The target is a DUF732 domain-containing protein from Mycobacteriaceae. Its binding site is a mostly helical surface that mixes aromatic, small polar and charged side chains.

Target sequence: MIAVTAPPVARADDASFVDTVHSWGFPQSAPNLVSTAESACYFLRRGRDPQQVLERIERYTRVEADLARQFFTLAIAEFCPQYSGVI

The starting design is a 68-residue minibinder: SDEELERDLRDHFDAMLANARATGDVENARAKGEFFVRFVREIEDLTPRQARILEREARRFARRLRRI

This is the structural model for those sequences.
Amino acid sequence: MIAVTAPPVARADDASFVDTVHSWGFPQSAPNLVSTAESACYFLRRGRDPQQVLERIERYTRVEADLARQFFTLAIAEFCPQYSGVI
Amino acid sequence: SDEELERDLRDHFDAMLANARATGDVENARAKGEFFVRFVREIEDLTPRQARILEREARRFARRLRRI
Repeated sequence: MIAVTAPPVARADDASFVDTVHSWGFPQSAPNLVSTAESACYFLRRGRDPQQVLERIERYTRVEADLARQFFTLAIAEFCPQYSGVI
Repeated sequence: SDEELERDLRDHFDAMLANARATGDVENARAKGEFFVRFVREIEDLTPRQARILEREARRFARRLRRI
């Protein structure tokens, strides 16, 4: 049972985002994680296939697919919520 | 196209610069810029010309960041 019904507030608070992602077990530094999220949004704006962006996040972060998807979902919600429906 | 890439990169770096101005955290912005370049290189199959465009825009960002 997981409470994912409370979407994060649309605040681009880097510290809050990083704290959440670190709690999921991502080992990367704060600027690395924020840049990864912002880069994902960059590629979505360029019209890149969201599945391809997800695969590259997975490769870049070296985490399991489910965790990479969780990261990508949060990144979109925090940094480019206009793309929330693409995945 | 090379022109679309240049425009998109410039827009992205400009947004990063604006954020650095608003927060005052120049070192954080510099680190994020370096990670962005790395991510683009890993996800895009850049031609040599496109790689030069990326490097040029990254240098432009670094110079503008130093003026903050």

The binder's first helix lies against target E38, Y42 and R46, while its second runs from target P31 and S35 to F43, R56 and Y60. All structures here are computer models, and all binding effects are predicted from them rather than measured. Each design is made from, and compared with, the best one so far, called the template.

With K to T at position 32 and I to V at position 43, the binder is predicted to fall far short of the template. In the template, binder K32 forms a salt bridge with target E38 and lies against P31, V34 and S35, while binder I43 meets target F43, V53 and R56. The variant cannot be placed reliably on the target. The shorter side chains may not reach those partners, but their effects cannot be separated. Neither is kept.

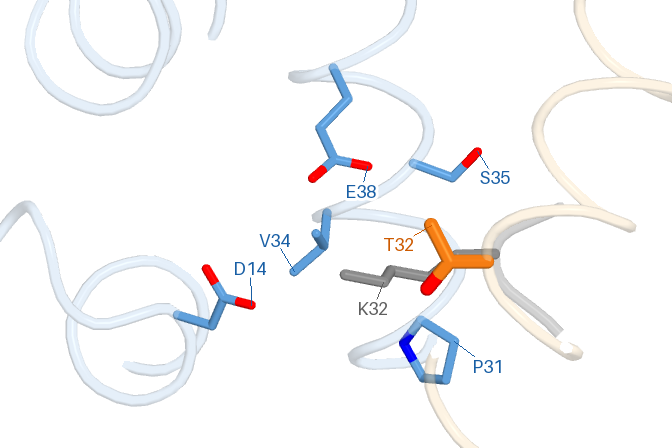
K to T at position 32, with the old side chain in gray, the new one in orange, and target D14, P31, V34, S35 and E38 in blue. Each close-up shows one of several predicted models, with close polar atoms joined by dashes; a bond that most other predictions lack is treated as absent in the text.

The combination of M to L at position 16, N to Q at position 19 and I to F at position 43 seems to help predicted binding. Binder L16 now grazes target E38 and binder Q19 hydrogen-bonds to it, where neither predecessor has a lasting contact. The new ring keeps isoleucine's packing partners and adds target R48 and Q52, although a backbone hydrogen bond to R48 goes, as does binder V40's contact with target F43. Longer reach at either site may contribute. All three mutations enter the template.

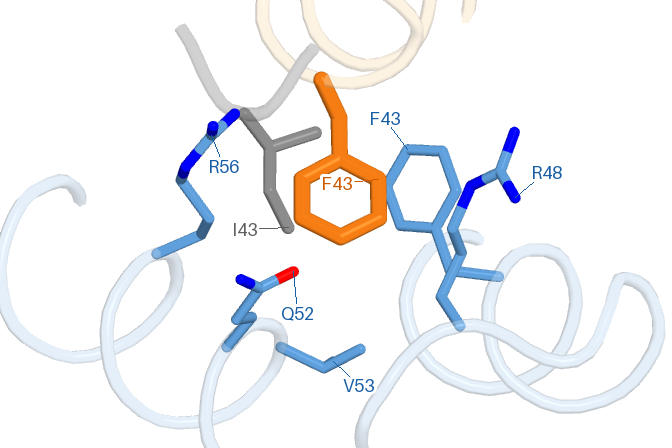
I to F at position 43, with target F43, R48, Q52, V53 and R56.

Taken on its own, L to F at position 9 appears to strongly disfavor binding in the model. Binder L9 only brushes target Y42, and the variant yields no dependable bound structure, so the contacts do not explain the loss. Leucine stays.

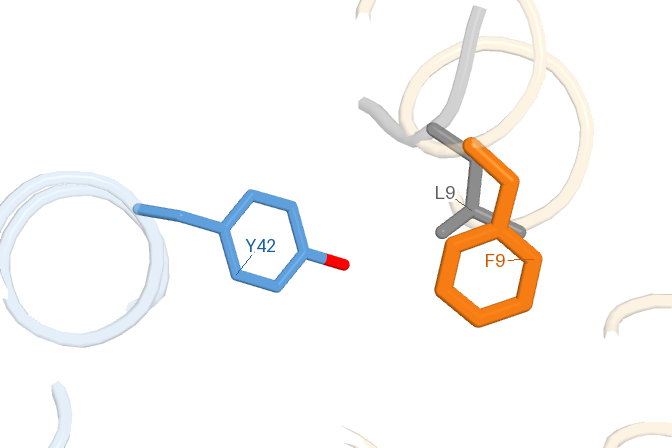
L to F at position 9, with target Y42.

After Q to N at position 19 and F to I at position 43, the modelled interface is plausibly much less stable. Binder N19 gives up the hydrogen bond to target E38 for a faint touch on A12. Binder I43 makes backbone hydrogen bonds to target R48 and R56 but packs only against F43 and R56. This design retains L16, so the earlier gain probably depends on binder Q19, F43 or both, and the template keeps them.

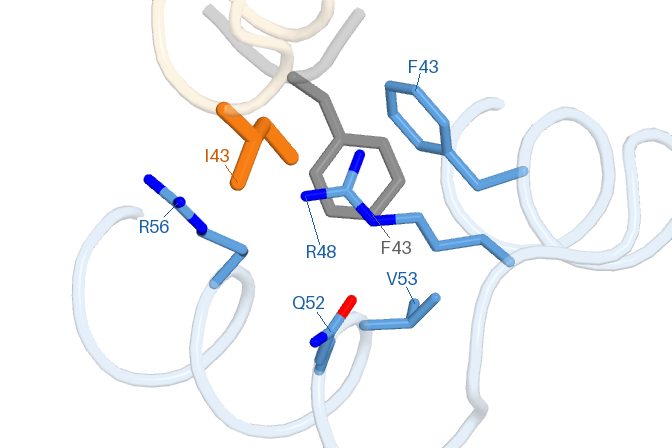
F to I at position 43, with target F43, R48, Q52, V53 and R56.

Once H to N at position 12 is in place, the binder is expected to hold the target far more loosely. Histidine rests against target E38 and Y42, whereas asparagine reaches only Y42. Binder Q19 also loses its hydrogen bond to target E38, and binder K32 its contact with target P31. The histidine ring may help seat this part of the interface, and it is retained.

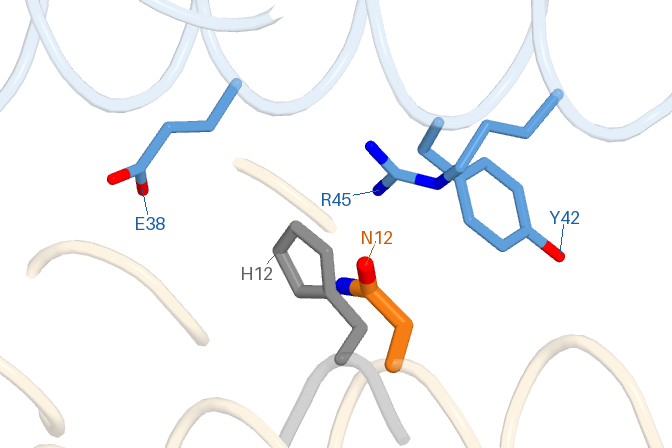
H to N at position 12, with target E38, Y42 and R45.

As long as E to A at position 27 and F to Y at position 35 are both included, the binder is predicted to outbind the template. Position 27 has no persistent target contact in either form, and both rings at position 35 sit against target P31, N32 and S35. The contacts leave the gain unexplained. Both mutations carry forward.

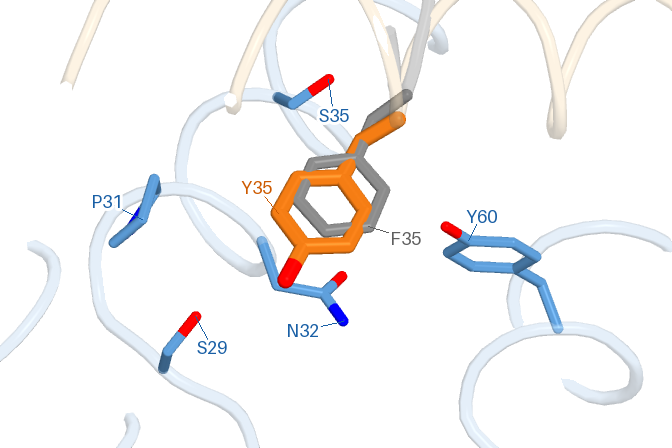
F to Y at position 35, with target S29, P31, N32, S35 and Y60.

A design with H to L at position 12, K to R at position 32 and F to D at position 43 seems to hurt predicted binding badly. Binder L12 lacks histidine's contact with target Y42. Binder R32 pairs with target D14 and E38 but no longer packs against V34 or S35. Binder D43 forms a salt bridge with target R48 while leaving Q52, V53 and R56. The links from binder D8 to target R46 and binder Q19 to target E38 also disappear. The new charge pairs apparently cannot offset these losses, and the template is unchanged.

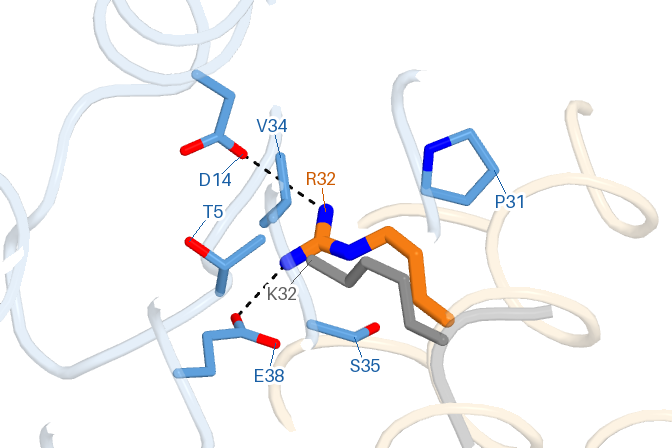
K to R at position 32, with target D14, P31, V34, S35 and E38.

By itself, A to Y at position 31 appears to disfavor computed binding. Alanine sits against target P31, and tyrosine extends that contact to N32. However, binder K32 and Y35 both come away from target P31, and K32 loses its backbone hydrogen bond to target S35. The bulky ring probably displaces its neighbors, and alanine remains.

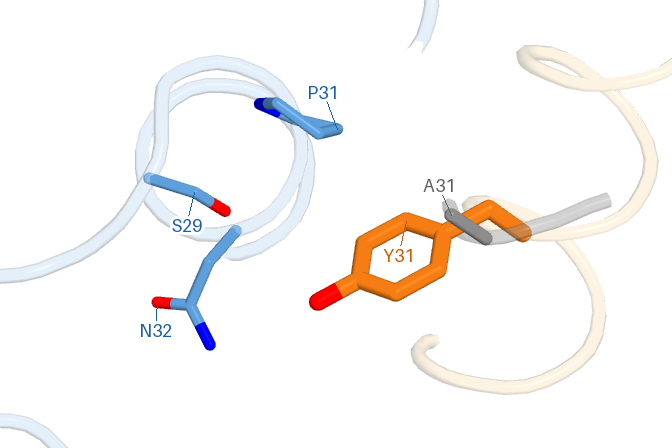
A to Y at position 31, with target S29, P31 and N32.

Following A to K at position 20 and F to L at position 43, the predicted complex is plausibly far less stable. Neither residue at position 20 engages the target consistently. Leucine keeps target F43 and R56 and gains a backbone hydrogen bond to R48, but lacks the ring's packing against R48, Q52 and V53. That smaller footprint is a likely cause, though the lysine cannot be ruled out. Both mutations are dropped.

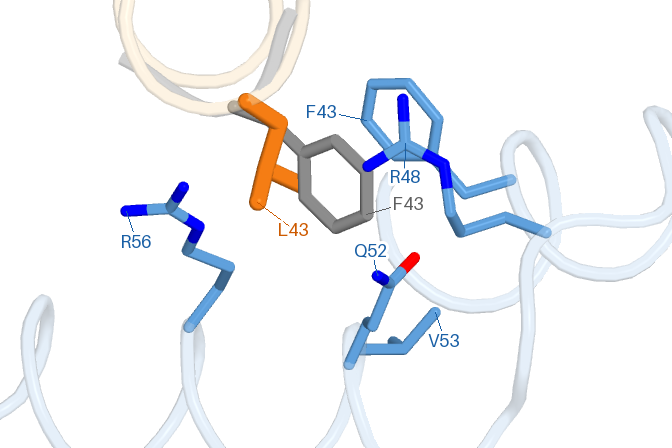
F to L at position 43, with target F43, R48, Q52, V53 and R56.

Once K to E at position 32 is made, the binder is predicted to bind much more weakly. Glutamate still touches target P31 and V34, but the salt bridge to E38 gives way to a negative charge near target D14 and E38. Binder Q19 loses its hydrogen bond as well. Repulsion from this acidic patch is the natural inference, and lysine stays.

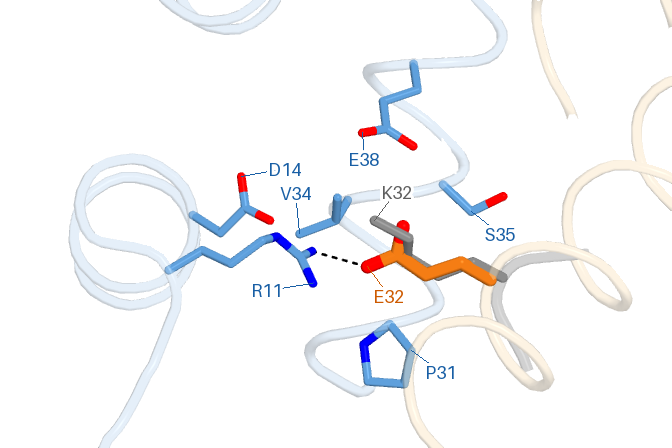
K to E at position 32, with target R11, D14, P31, V34, S35 and E38.

With L to Q at position 5, L to F at position 9 and L to R at position 16, the binder is expected to underperform the template by a wide margin. The leucines only skim the target. In their place, binder Q5 hydrogen-bonds to target Y42 and R46, binder F9 lies against Y42, and binder R16 forms a salt bridge with target E38. These added contacts do not account for the result. F9 is a suspect, given how it fares alone, and none of the three is kept.

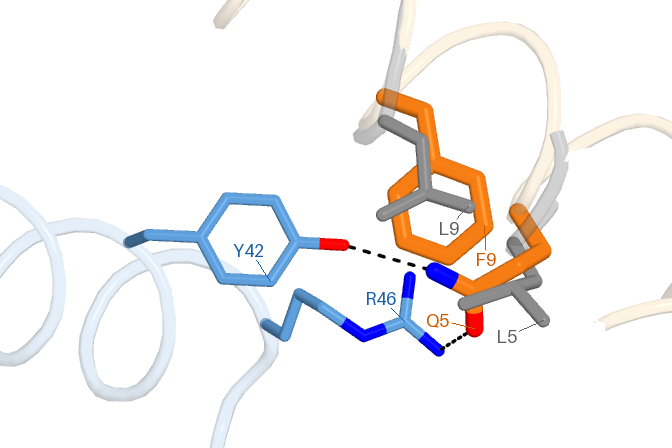
L to Q at position 5 and L to F at position 9, with target Y42 and R46.

The mutation F to L at position 36 seems to do considerable harm to predicted binding. Binder F36 leans on target Y42 and makes a backbone hydrogen bond to S35. With leucine, no trustworthy bound arrangement emerges. A smaller, nonaromatic side chain may fit poorly against the target's tyrosine, and the template keeps phenylalanine.

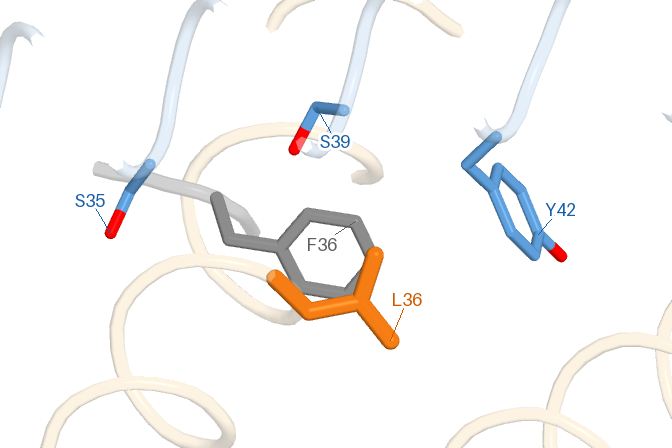
F to L at position 36, with target S35, S39 and Y42.

Taken together, E to F at position 4, K to A at position 32 and Y to F at position 35 appear to sharply disfavor modelled binding. Beforehand, binder E4 lightly touches target R46, while binder K32 and Y35 both contact target P31 and S35. The variant's placement is too uncertain to read new contacts. Alanine cannot replace lysine's salt bridge to target E38, which is a plausible cause but is not isolated here. The template stands.

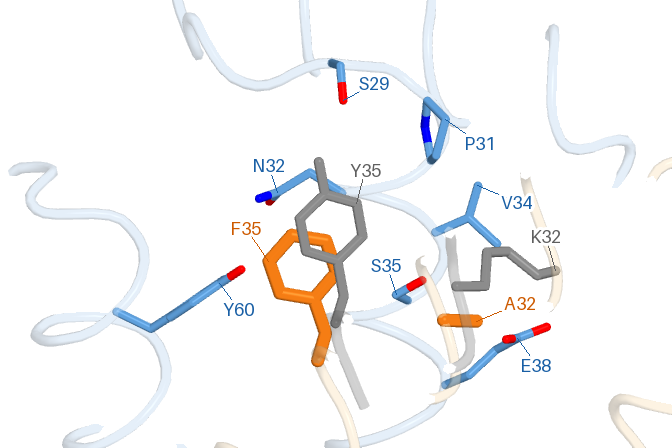
Y to F at position 35 and K to A at position 32, with target P31, N32, V34, S35 and E38.

After F to H at position 39, the computed interface is plausibly more stable. Phenylalanine lies against target S39, F43, R56 and Y60. Histidine keeps S39, F43 and Y60, adds T36, and meets R56 through a hydrogen bond. Nearby, binder E42 trades a backbone hydrogen bond to target R56 for packing and a salt bridge. A polar ring seems to suit this partly polar surface, and H39 joins the template.

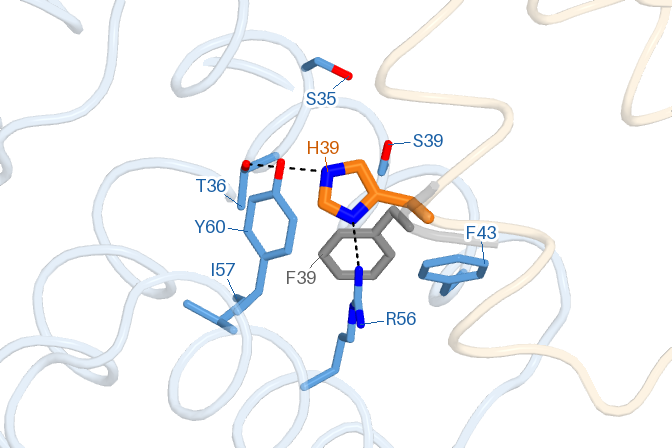
F to H at position 39, with target T36, S39, F43, R56 and Y60.

Once Y to F at position 35 is made alone, the binder is predicted to bind about as before. Either ring covers target P31, N32 and S35, and the one change elsewhere brings binder K32 near the like-charged target R11. The hydroxyl appears dispensable here. This hints that binder A27 contributes to the earlier paired gain, although the template has since changed. Y35 stays.

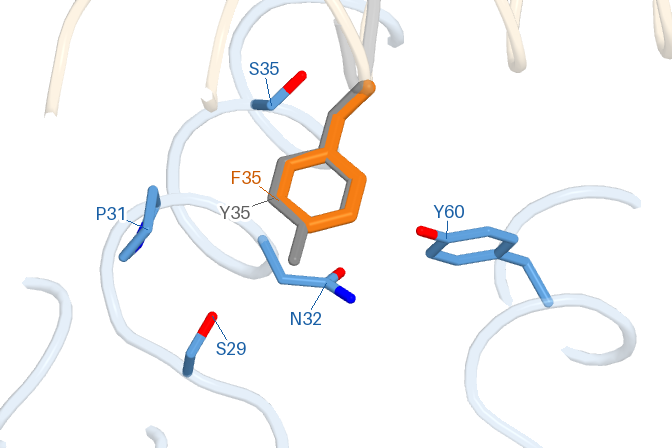
Y to F at position 35, with target S29, P31, N32, S35 and Y60.

With K to W at position 32, F to Q at position 43 and E to Q at position 44, the binder is predicted to lag far behind the template. The mutations remove the charge that pairs binder K32 with target D14 and E38, the ring at position 43, and the charge that pairs binder E44 with target R46 and R48. No reliable complex results, and no single mutation can be blamed. None is carried forward.

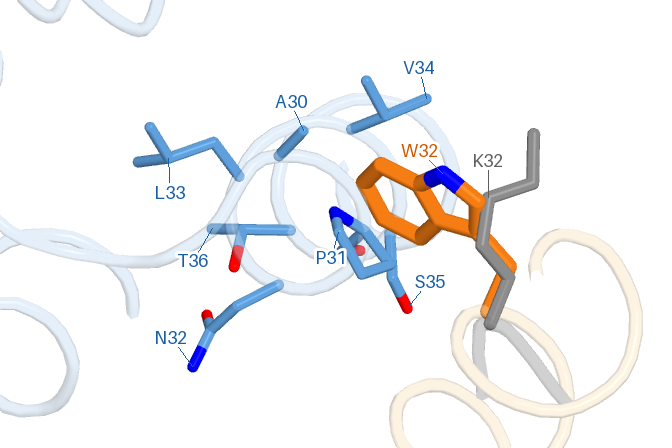
K to W at position 32, with the variant overlaid on the template's pose beside target P31, N32, V34 and S35.

The best design overall combines M to L at position 16, N to Q at position 19, E to A at position 27, F to Y at position 35, F to H at position 39 and I to F at position 43. It is predicted to bind far better than the starting design, and its interface is modelled with confidence.

Final sequence: SDEELERDLRDHFDALLAQARATGDVANARAKGEYFVRHVREFEDLTPRQARILEREARRFARRLRRI

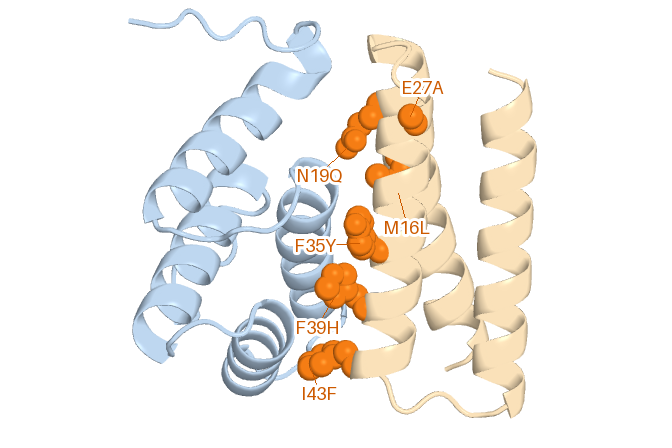
The final complex, with the target in pale blue, the binder in pale orange and the side chains that differ from the start as orange spheres.

The predictions favor a binder whose second helix carries most of the interface. Lysine at position 32 meets acidic target D14 and E38, phenylalanine at 36 meets target Y42, and histidine at 39 offers both packing and a hydrogen bond to target R56. Phenylalanine at 43 spans the patch around target F43 and V53. Position 31 does better with alanine than with tyrosine, while position 35 accepts phenylalanine or tyrosine.

On the first helix, the models favor histidine at 12 against target E38 and Y42. The best design also places binder Q19 on target E38, and acidic binder D8, E42 and E44 against the target's arginines, though none of these is tested alone. The predictions argue against a negative charge at 32, asparagine at 12, leucine at 36 and phenylalanine at 9. Every design that replaces binder K32 or F43 fares much worse, usually with other mutations present, so both are best kept even when a substitute offers a new salt bridge.